# A minibinder against a bacterial sigma-70 family sigma factor

The binder covered a largely helical surface of a bacterial sigma-70 family RNA polymerase sigma factor, where aromatic and aliphatic side chains lay among arginines and acidic residues. It met this surface with its third and fourth helices. All structures and binding effects described here came from computation rather than experiment.

Target sequence: MEPDEVIEKYADMVYRLAIVECKNRVDADDIFQEVFIRLVKHLHKLKTEEHIKAWLIRVTLNCAKKHFTSYWSKNVTSIEDENQIEGSQTDKYEIEKEDSQVYKAVRDLPPKYKEIVHLFYFEELSILEISKLLKKKESTVKSQLFRARELLRKKLEGEF

Starting binder: MSKKEKIREKIIKELKKIIASGKSLKELIADVQKLAEIAPPSLRRAFRIIIWLFEDAVEEELSPEEYEEEAKLFKKFLRIVLNDLQ

In silico complex, binder last:
Amino acid sequence: MEPDEVIEKYADMVYRLAIVECKNRVDADDIFQEVFIRLVKHLHKLKTEEHIKAWLIRVTLNCAKKHFTSYWSKNVTSIEDENQIEGSQTDKYEIEKEDSQVYKAVRDLPPKYKEIVHLFYFEELSILEISKLLKKKESTVKSQLFRARELLRKKLEGEF
Amino acid sequence: MSKKEKIREKIIKELKKIIASGKSLKELIADVQKLAEIAPPSLRRAFRIIIWLFEDAVEEELSPEEYEEEAKLFKKFLRIVLNDLQ
């Protein structure tokens, strides 16, 4: 698969994941760019599409953690101010924005539950794939998904 | 009207029909699964999350009263999506 084909296919996924991990669009754009720069250099070592997808998710999570530990500041731009960031590198790729009330409820979950719900439902990873990515037992992933479901169900029921 | 706007209007119409129906929870979920297949990715994800919130209820042996309560709650969550679309 050619680099441009991989970028076109997975740009939306990488951006969604960067946004979930970061609190502002500037950091998410930086992570997006770094991930695909590394992909272009590493693509020849990735043999299957499943390997490419897993590699992209892993690198995105790692880049986001690096940004979190190096950059974290109380002066972050809200995701709701996304329209104030123009000329982003992500403008080249048709990135779909997640602005539904259901998605907002997911993003309001505690960080560990938010991450697992995103990987399971937004990126459609199996319990096994999530277990490997997060270095957690499958039983732990299942129980955290169950707890996340309970929290989300109560939030949507009580707020609407 | 653009193709995206025509799809959105179809989804609104079908979602209103599903919410107004007297169908069982299992039938409501099946209808929303079909609707999700034609939905744009962000809306499809919202539908799939809502379905996921009720998967245990479908597999459990609930009383008829409990199934009716679950179906009412499912429709309430669908109205959240409908309100986003309107």
């Amino acid at each position: 698969m050619e680099p441009d084909e991989v970028i076109e296919k997975y740009a939306d996924m990488v951006y969604r994941l960067a946004i979930v991990e970061c609190k502002n669009r500037v950091d998410a754009d930086d992570i997006f760019q770094e991930v695909f720069i590394r992909l272009v250099k590493h693509l020849h070592k990735l043999k299957t599409e499943e390997h490419i997808k897993a590699w992209l998710i892993r690198v995105t999570l790692n880049c986001a953690k690096k940004h979190f530990t190096s950059y974290w500041s109380k002066n972050v731009t809200s995701i709701e101010d996304e329209n104030q960031i123009e000329g982003s590198q992500t403008d080249k790729y048709e990135i779909e924005k997640e602005d539904s009330q259901v998605y907002k409820a997911v993003r309001d979950l505690p960080p560990k539950y938010k991450e697992i719900v995103h990987l399971f439902y937004f990126e459609e990873l199996s319990i096994l794939e999530i277990s490997k990515l997060l270095k957690k037992k499958e039983s732990t992933v299942k129980s955290q998904l169950f707890r996340a479901r309970e929290l989300l169900r109560k939030k949507l029921e009580g707020e609407f | 009207m653009s193709k995206k706007e025509k799809i959105r209007e179809k989804i609104i119409k079908e979602l209103k029909k599903i919410i107004a129906s007297g169908k069982s929870l299992k039938e409501l979920i099946a209808d929303v699964q079909k609707l999700a297949e034609i939905a744009p990715p962000s809306l499809r994800r919202a539908f799939r999350i809502i379905i996921w919130l009720f998967e245990d209820a479908v597999e459990e042996e609930l009383s008829p009263e409990e199934y009716e309560e679950e179906a009412k709650l499912f429709k309430k969550f669908l109205r959240i999506v409908l309100n986003d679309l309107q």

The binder had 86 residues. Below, Arg16 and every residue numbered above 86 belong to the target, and the rest belong to the binder. Each round mutated the running best and was compared with it.

## The Val102, Leu156 and Tyr121 patches

Round 1 changed alanine 46 to glutamine in helix 3, where the alanine only grazed the target's Ser100 and Val102. The predicted affinity was about the same, and the mutation was not kept. Gln46 hydrogen-bonded to Ser100 and rested on Val102 and Tyr103, but the binder's Arg45 traded a salt bridge with Glu98 for one with Glu96. Gains and losses may have cancelled.

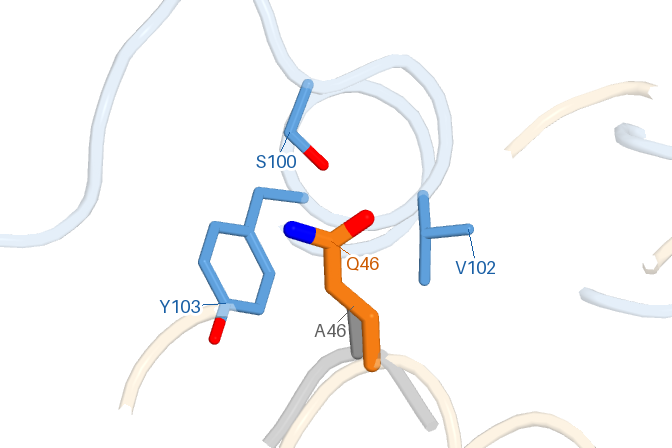
Alanine 46 to glutamine near Ser100, Val102 and Tyr103, with the old side chain gray, the new one orange and target residues blue. Here and below, any dashes link polar atoms that lie close in one sampled model; the text goes by what most predictions agree on, which may be fewer bonds.

Round 2 changed isoleucine 80 to leucine in helix 4, at a site touching Gln101, Leu156 and Phe160. It seemed from the prediction that affinity stayed where it was, so the starting design remained. Leucine kept the same neighbors and added a backbone hydrogen bond to Gln101, while the binder's Lys76 lost hydrogen bonds to the target backbone. Either isomer apparently suited this mostly nonpolar patch.

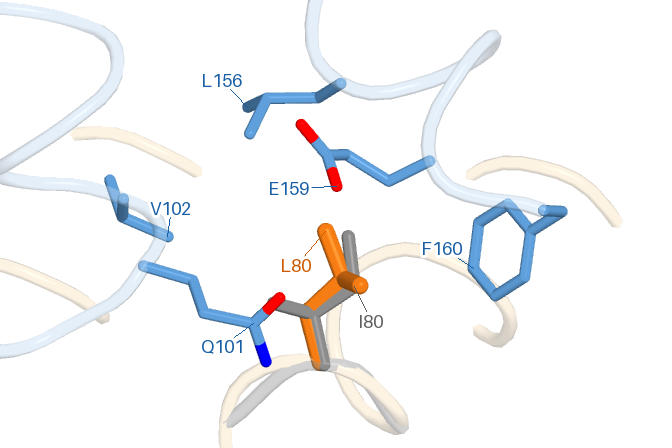
Isoleucine 80 to leucine beside the target's Gln101, Leu156 and Phe160.

Round 3 changed tryptophan 52 to aspartate. This helix 3 tryptophan lay against Val117, Tyr121, Leu145, Ala148 and Arg149. With aspartate in place, the binder was predicted to outperform the running best, and it took over. Asp52 hydrogen-bonded to Tyr121 and formed a salt bridge with Arg149. A small carboxylate can pair with both a tyrosine hydroxyl and an arginine, which probably outweighed the lost nonpolar surface.

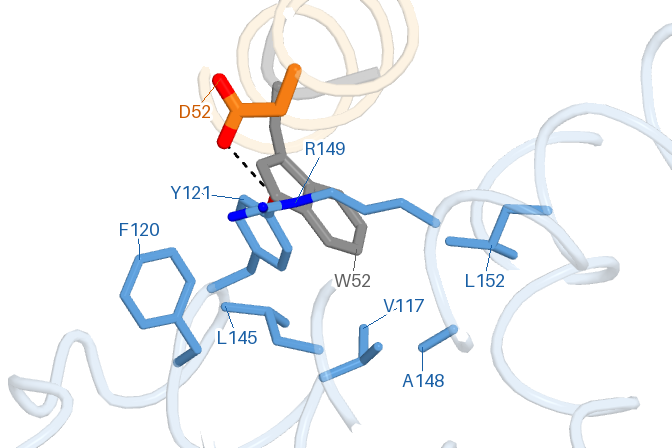
Tryptophan 52 to aspartate among the target's Val117, Tyr121, Leu145 and Arg149.

Round 4 changed aspartate 52 to phenylalanine and isoleucine 80 to methionine. The aspartate paired with Tyr121 and Arg149, and the isoleucine touched Gln101 and Leu156. The result was a large loss of predicted affinity. Met80 additionally reached Glu159 and Phe160, while Phe52 kept its neighbors without bonding to them. The missing polar pairing was a likely cause, though the methionine could have contributed.

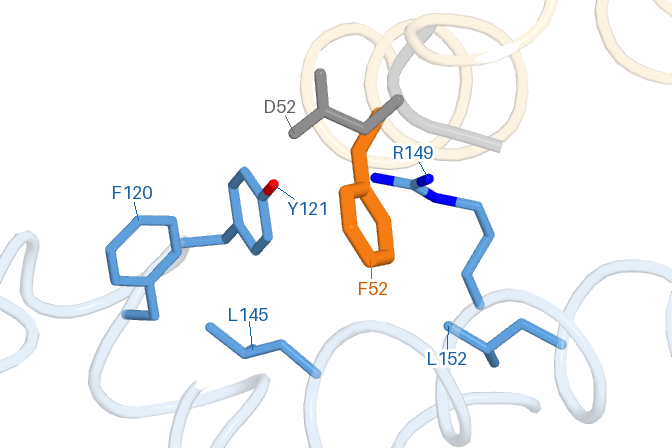
Aspartate 52 to phenylalanine near the target's Tyr121 and Arg149.

Round 5 changed leucine 53 to glutamine. The leucine sat against Arg149, Leu152 and Arg153 and made a backbone hydrogen bond to Arg153. The modelled affinity came out lower. Gln53 gained a hydrogen bond to the Arg153 backbone but no longer packed with Leu152 or Arg153. Arginines have long aliphatic stems, and these, with Leu152, probably preferred a nonpolar partner.

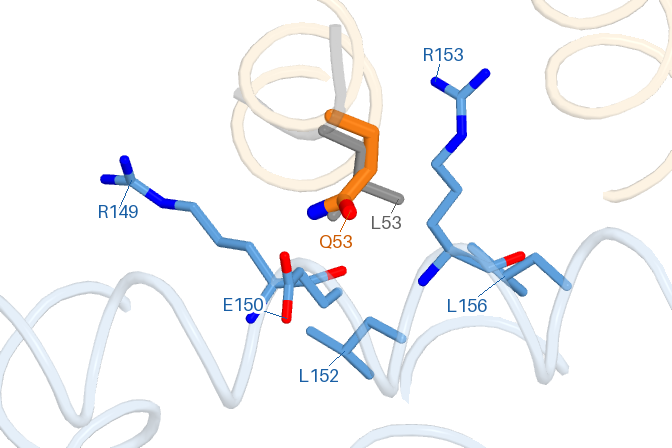
Leucine 53 to glutamine beside the target's Arg149, Leu152 and Arg153.

Round 6 combined alanine 46 to glutamine with isoleucine 80 to leucine, now alongside Asp52. The alanine touched Val102, and the isoleucine touched Gln101 and Leu156. With both in place, the binder was predicted to beat the running best, and both were carried forward. Gln46 again reached Ser100 and Tyr103, Leu80 kept isoleucine's contacts, and the binder's Ser42 and Arg45 gained hydrogen bonds. Each mutation had been neutral alone in the starting design, so the benefit may have required their combination, Asp52, or both.

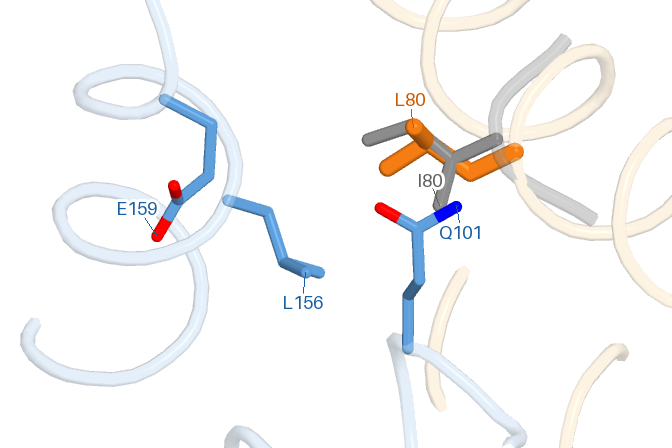
Isoleucine 80 to leucine near the target's Gln101, Leu156 and Glu159.

## Helix 3 along Tyr121, and positions farther out

Round 7 changed arginine 48 to phenylalanine, aspartate 52 to lysine and lysine 76 to isoleucine. Arg48 leaned on Tyr121, Asp52 paired with Tyr121 and Arg149, and Lys76 touched Phe160. Predicted affinity fell steeply. No reliable bound arrangement emerged, so new contacts could not be read. Repulsion between Lys52 and the target's Arg149 was plausible, but any of the mutations could have mattered.

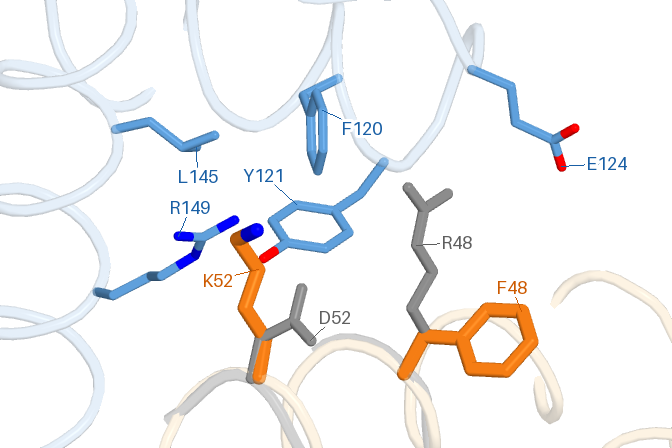
Aspartate 52 to lysine and arginine 48 to phenylalanine, overlaid on the earlier design's pose near Tyr121, Glu124 and Arg149.

Round 8 changed serine 24 to proline, in a binder loop with no lasting target contact. The computed affinity appeared unchanged, and the serine stayed. Proline also kept clear of the target, and the loop presumably tolerated its stiffer backbone.

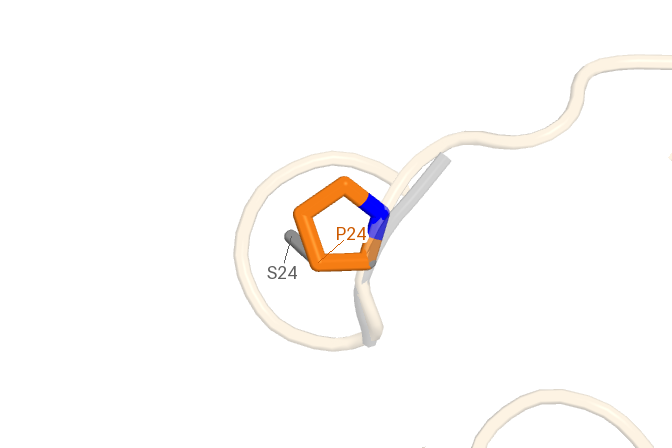
Serine 24 to proline, with no target residue close enough to draw.

Round 9 changed glutamine 46 to lysine, arginine 48 to isoleucine and phenylalanine 77 to arginine. Gln46 contacted Ser100, Val102 and Tyr103, Arg48 touched Tyr121, and Phe77 in helix 4 covered Arg153, Leu156 and Glu157. This variant was predicted to fall far short of the running best. Ile48 still touched Tyr121, and Lys46 and Arg77 formed salt bridges with Glu98 and Glu157, respectively. However, the Ser100 hydrogen bond and the packing of position 77 against Arg153 disappeared. Exposed salt bridges compete with water and may have been poor compensation.

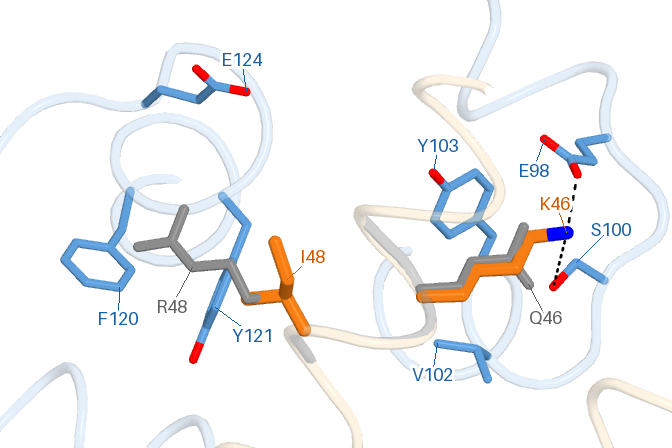
Glutamine 46 to lysine and arginine 48 to isoleucine near Glu98, Ser100, Tyr103 and Tyr121.

Round 10 changed aspartate 52 to tryptophan, phenylalanine 54 to asparagine and leucine 80 to isoleucine. Asp52 held Tyr121 and Arg149, Phe54 brushed Arg153, and Leu80 touched Gln101 and Leu156. The outcome was a loss of predicted affinity. Trp52 hydrogen-bonded to Tyr121 and reached Ala148 and Leu152, Asn54 remained peripheral, and Ile80 added Phe160. The lost salt bridge fit the lesson of round 3, although it was not tested separately here.

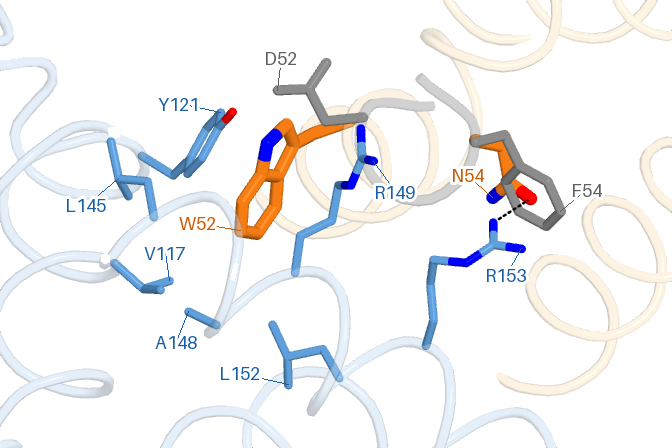
Aspartate 52 to tryptophan and phenylalanine 54 to asparagine near Tyr121, Arg149 and Arg153.

Round 11 changed methionine 1 to proline and arginine 48 to glycine. The methionine had no stable target contact, while the arginine rested on Tyr121. These mutations seemed to leave the modelled affinity lower. Pro1 stayed off the target, and Gly48 scarcely reached Tyr121. The glycine was the likelier cause, since it removed packing and tends to destabilize helices.

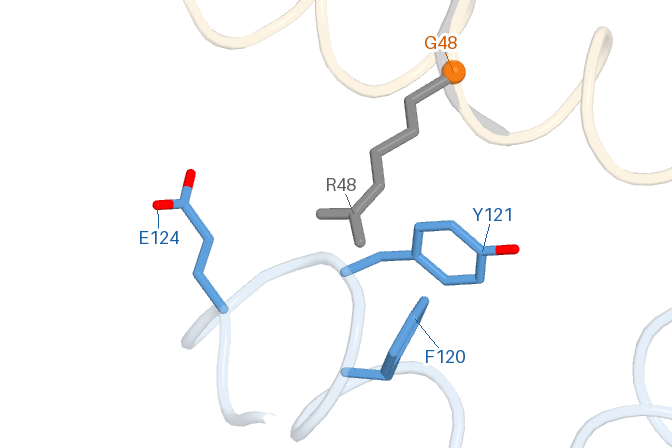
Arginine 48 to glycine beside the target's Phe120, Tyr121 and Glu124.

## Around Arg149 and Arg153

Round 12 changed aspartate 52 to isoleucine, leucine 53 to isoleucine and glutamate 55 to phenylalanine. Both acids formed salt bridges with Arg149, Asp52 also bonded to Tyr121, and Leu53 touched Arg149, Leu152 and Arg153. The binder was predicted to do far worse than the running best. Ile52 offered only packing, Ile53 lost Arg149 and the backbone bond to Arg153, and Phe55 found no steady partner. The binder's Asp56 picked up a salt bridge with Arg149, but apparently could not offset the losses.

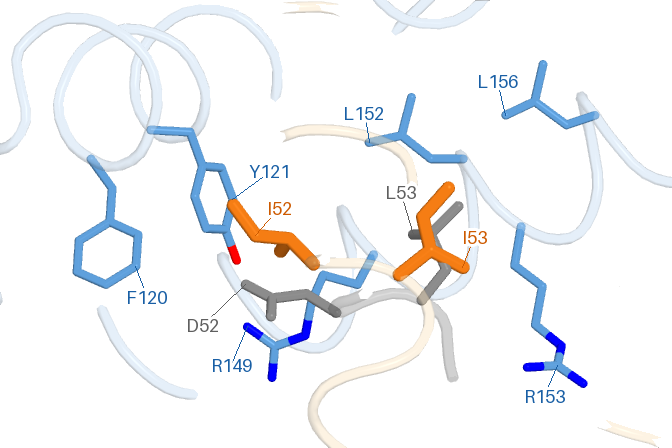
Leucine 53 to isoleucine and aspartate 52 to isoleucine near Tyr121, Arg149, Leu152 and Arg153.

Round 13 changed arginine 45 to glycine, aspartate 52 to tryptophan and aspartate 84 to glutamate. Arg45 bonded to Tyr103 and the Tyr121 backbone and touched Phe122. Asp52 had its usual partners, and Asp84 touched Ser100 and bonded to the Gln101 backbone. Predicted affinity dropped. Gly45 made little contact, Glu84 lay against Asp99 and Ser100, and Trp52 again packed broadly without a salt bridge. That missing charge pair may have counted, as may the loss of Ser42's hydrogen bonds.

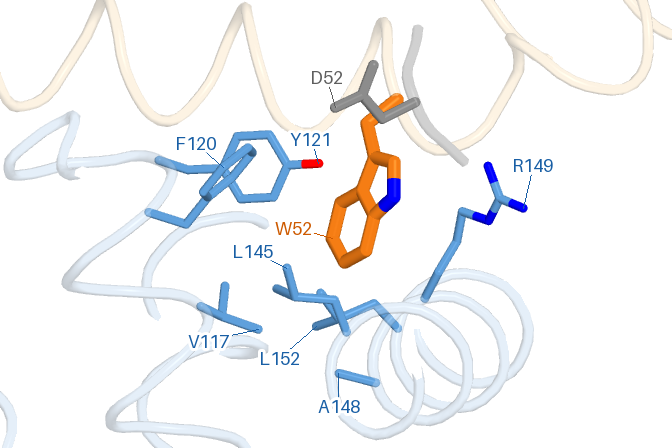
Aspartate 52 to tryptophan among the target's Tyr121, Leu145, Ala148, Arg149 and Leu152.

Round 14 changed glutamate 55 to tryptophan, glutamate 70 to lysine and phenylalanine 77 to histidine. The glutamates paired with Arg149 and Arg153, respectively, and Phe77 covered Arg153, Leu156 and Glu157. The prediction pointed to weaker binding. Neither Trp55 nor Lys70 held a target contact, and His77 kept only Leu156. Lost charge pairing and reduced packing probably shared the blame.

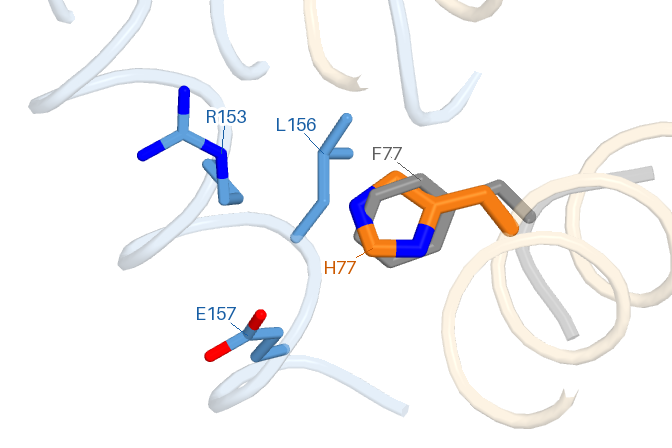
Phenylalanine 77 to histidine beside the target's Arg153, Leu156 and Glu157.

## Around Tyr103, Phe122 and Val102

Round 15 changed serine 42 to methionine, arginine 45 to glycine and aspartate 84 to glutamine. Ser42 hydrogen-bonded to Glu98 and Tyr103, Arg45 contacted Tyr103, Tyr121 and Phe122, and Asp84 contacted Ser100 and Gln101. With these in place, the binder was predicted to outperform the running best, and all three were kept. Met42 settled against Arg16, Tyr103 and Phe122, Gly45 barely met the target, and Gln84 stayed on Ser100. The binder's Arg44 also gained a salt bridge with Glu124. Glycine may have freed room for methionine to reach the aromatic rings, an opportunity Ser42 could not have used in round 13, but no variant separated these effects.

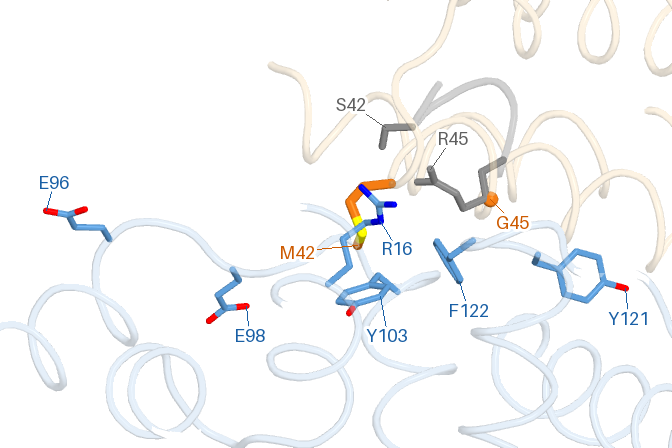
Serine 42 to methionine and arginine 45 to glycine near Arg16, Tyr103, Tyr121 and Phe122.

Round 16 changed glycine 45 to aspartate, isoleucine 50 to alanine and leucine 80 to threonine. Gly45 skimmed Tyr121 and Phe122, Ile50 skimmed Val102, and Leu80 packed with Gln101, Val102 and Phe160. A large loss of predicted affinity followed, and the binder had no dependable placement on the target. A charge beside the aromatic rings and smaller side chains near Val102 could each have hurt, but there were no contacts to check this against.

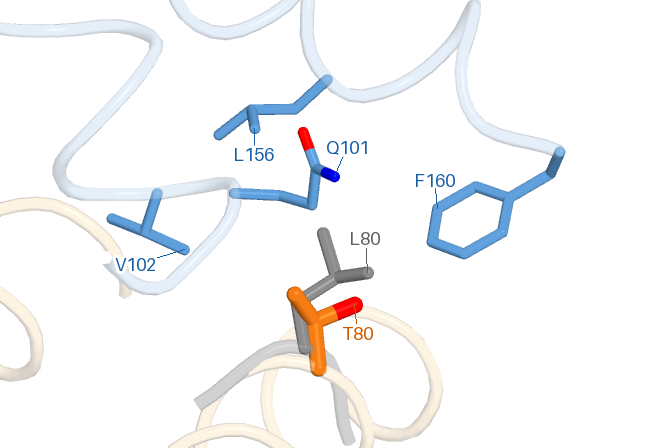
Leucine 80 to threonine, overlaid on the earlier design's pose near Gln101, Val102, Leu156 and Phe160.

## The whole interface

The best design overall came from round 15 and carried Met42, Gly45, Gln46, Asp52, Leu80 and Gln84. It was predicted to bind far better than the starting design, with a confidently modelled interface.

Final binder: MSKKEKIREKIIKELKKIIASGKSLKELIADVQKLAEIAPPMLRGQFRIIIDLFEDAVEEELSPEEYEEEAKLFKKFLRLVLNQLQ

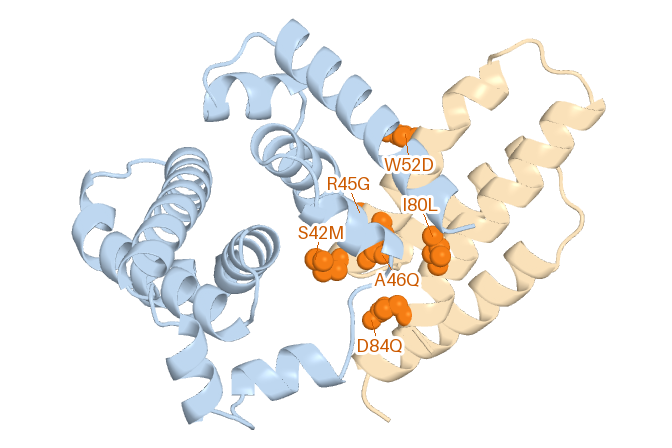
The final complex, with the target pale blue, the binder pale orange and side chains that differ from the start as orange spheres.

The predictions favored aspartate at binder position 52, facing the target's Tyr121 and Arg149. Every variant that replaced it with a nonpolar or positive residue fared worse, although only tryptophan was compared in isolation. In the final model it kept the Tyr121 hydrogen bond but not the salt bridge, so charge pairing was probably only part of its value.

Around it, the favored binder offered leucine at 53 against the target's arginine stems, phenylalanine at 77 over Leu156, and leucine or isoleucine at 80 near Gln101 and Phe160. Arg48 lay along Tyr121, Gln46 bonded to Ser100, and Glu70 paired with Arg153. Methionine at 42 covered Tyr103 and Phe122, though it was tested only together with Gly45 and Gln84.

The predictions argued against glutamine at 53 and, less directly, against polar residues at 77 and 80, glycine at 48, and positive charges facing Arg149 or Arg153. They favored matching each patch's chemistry over simply adding bulk or salt bridges.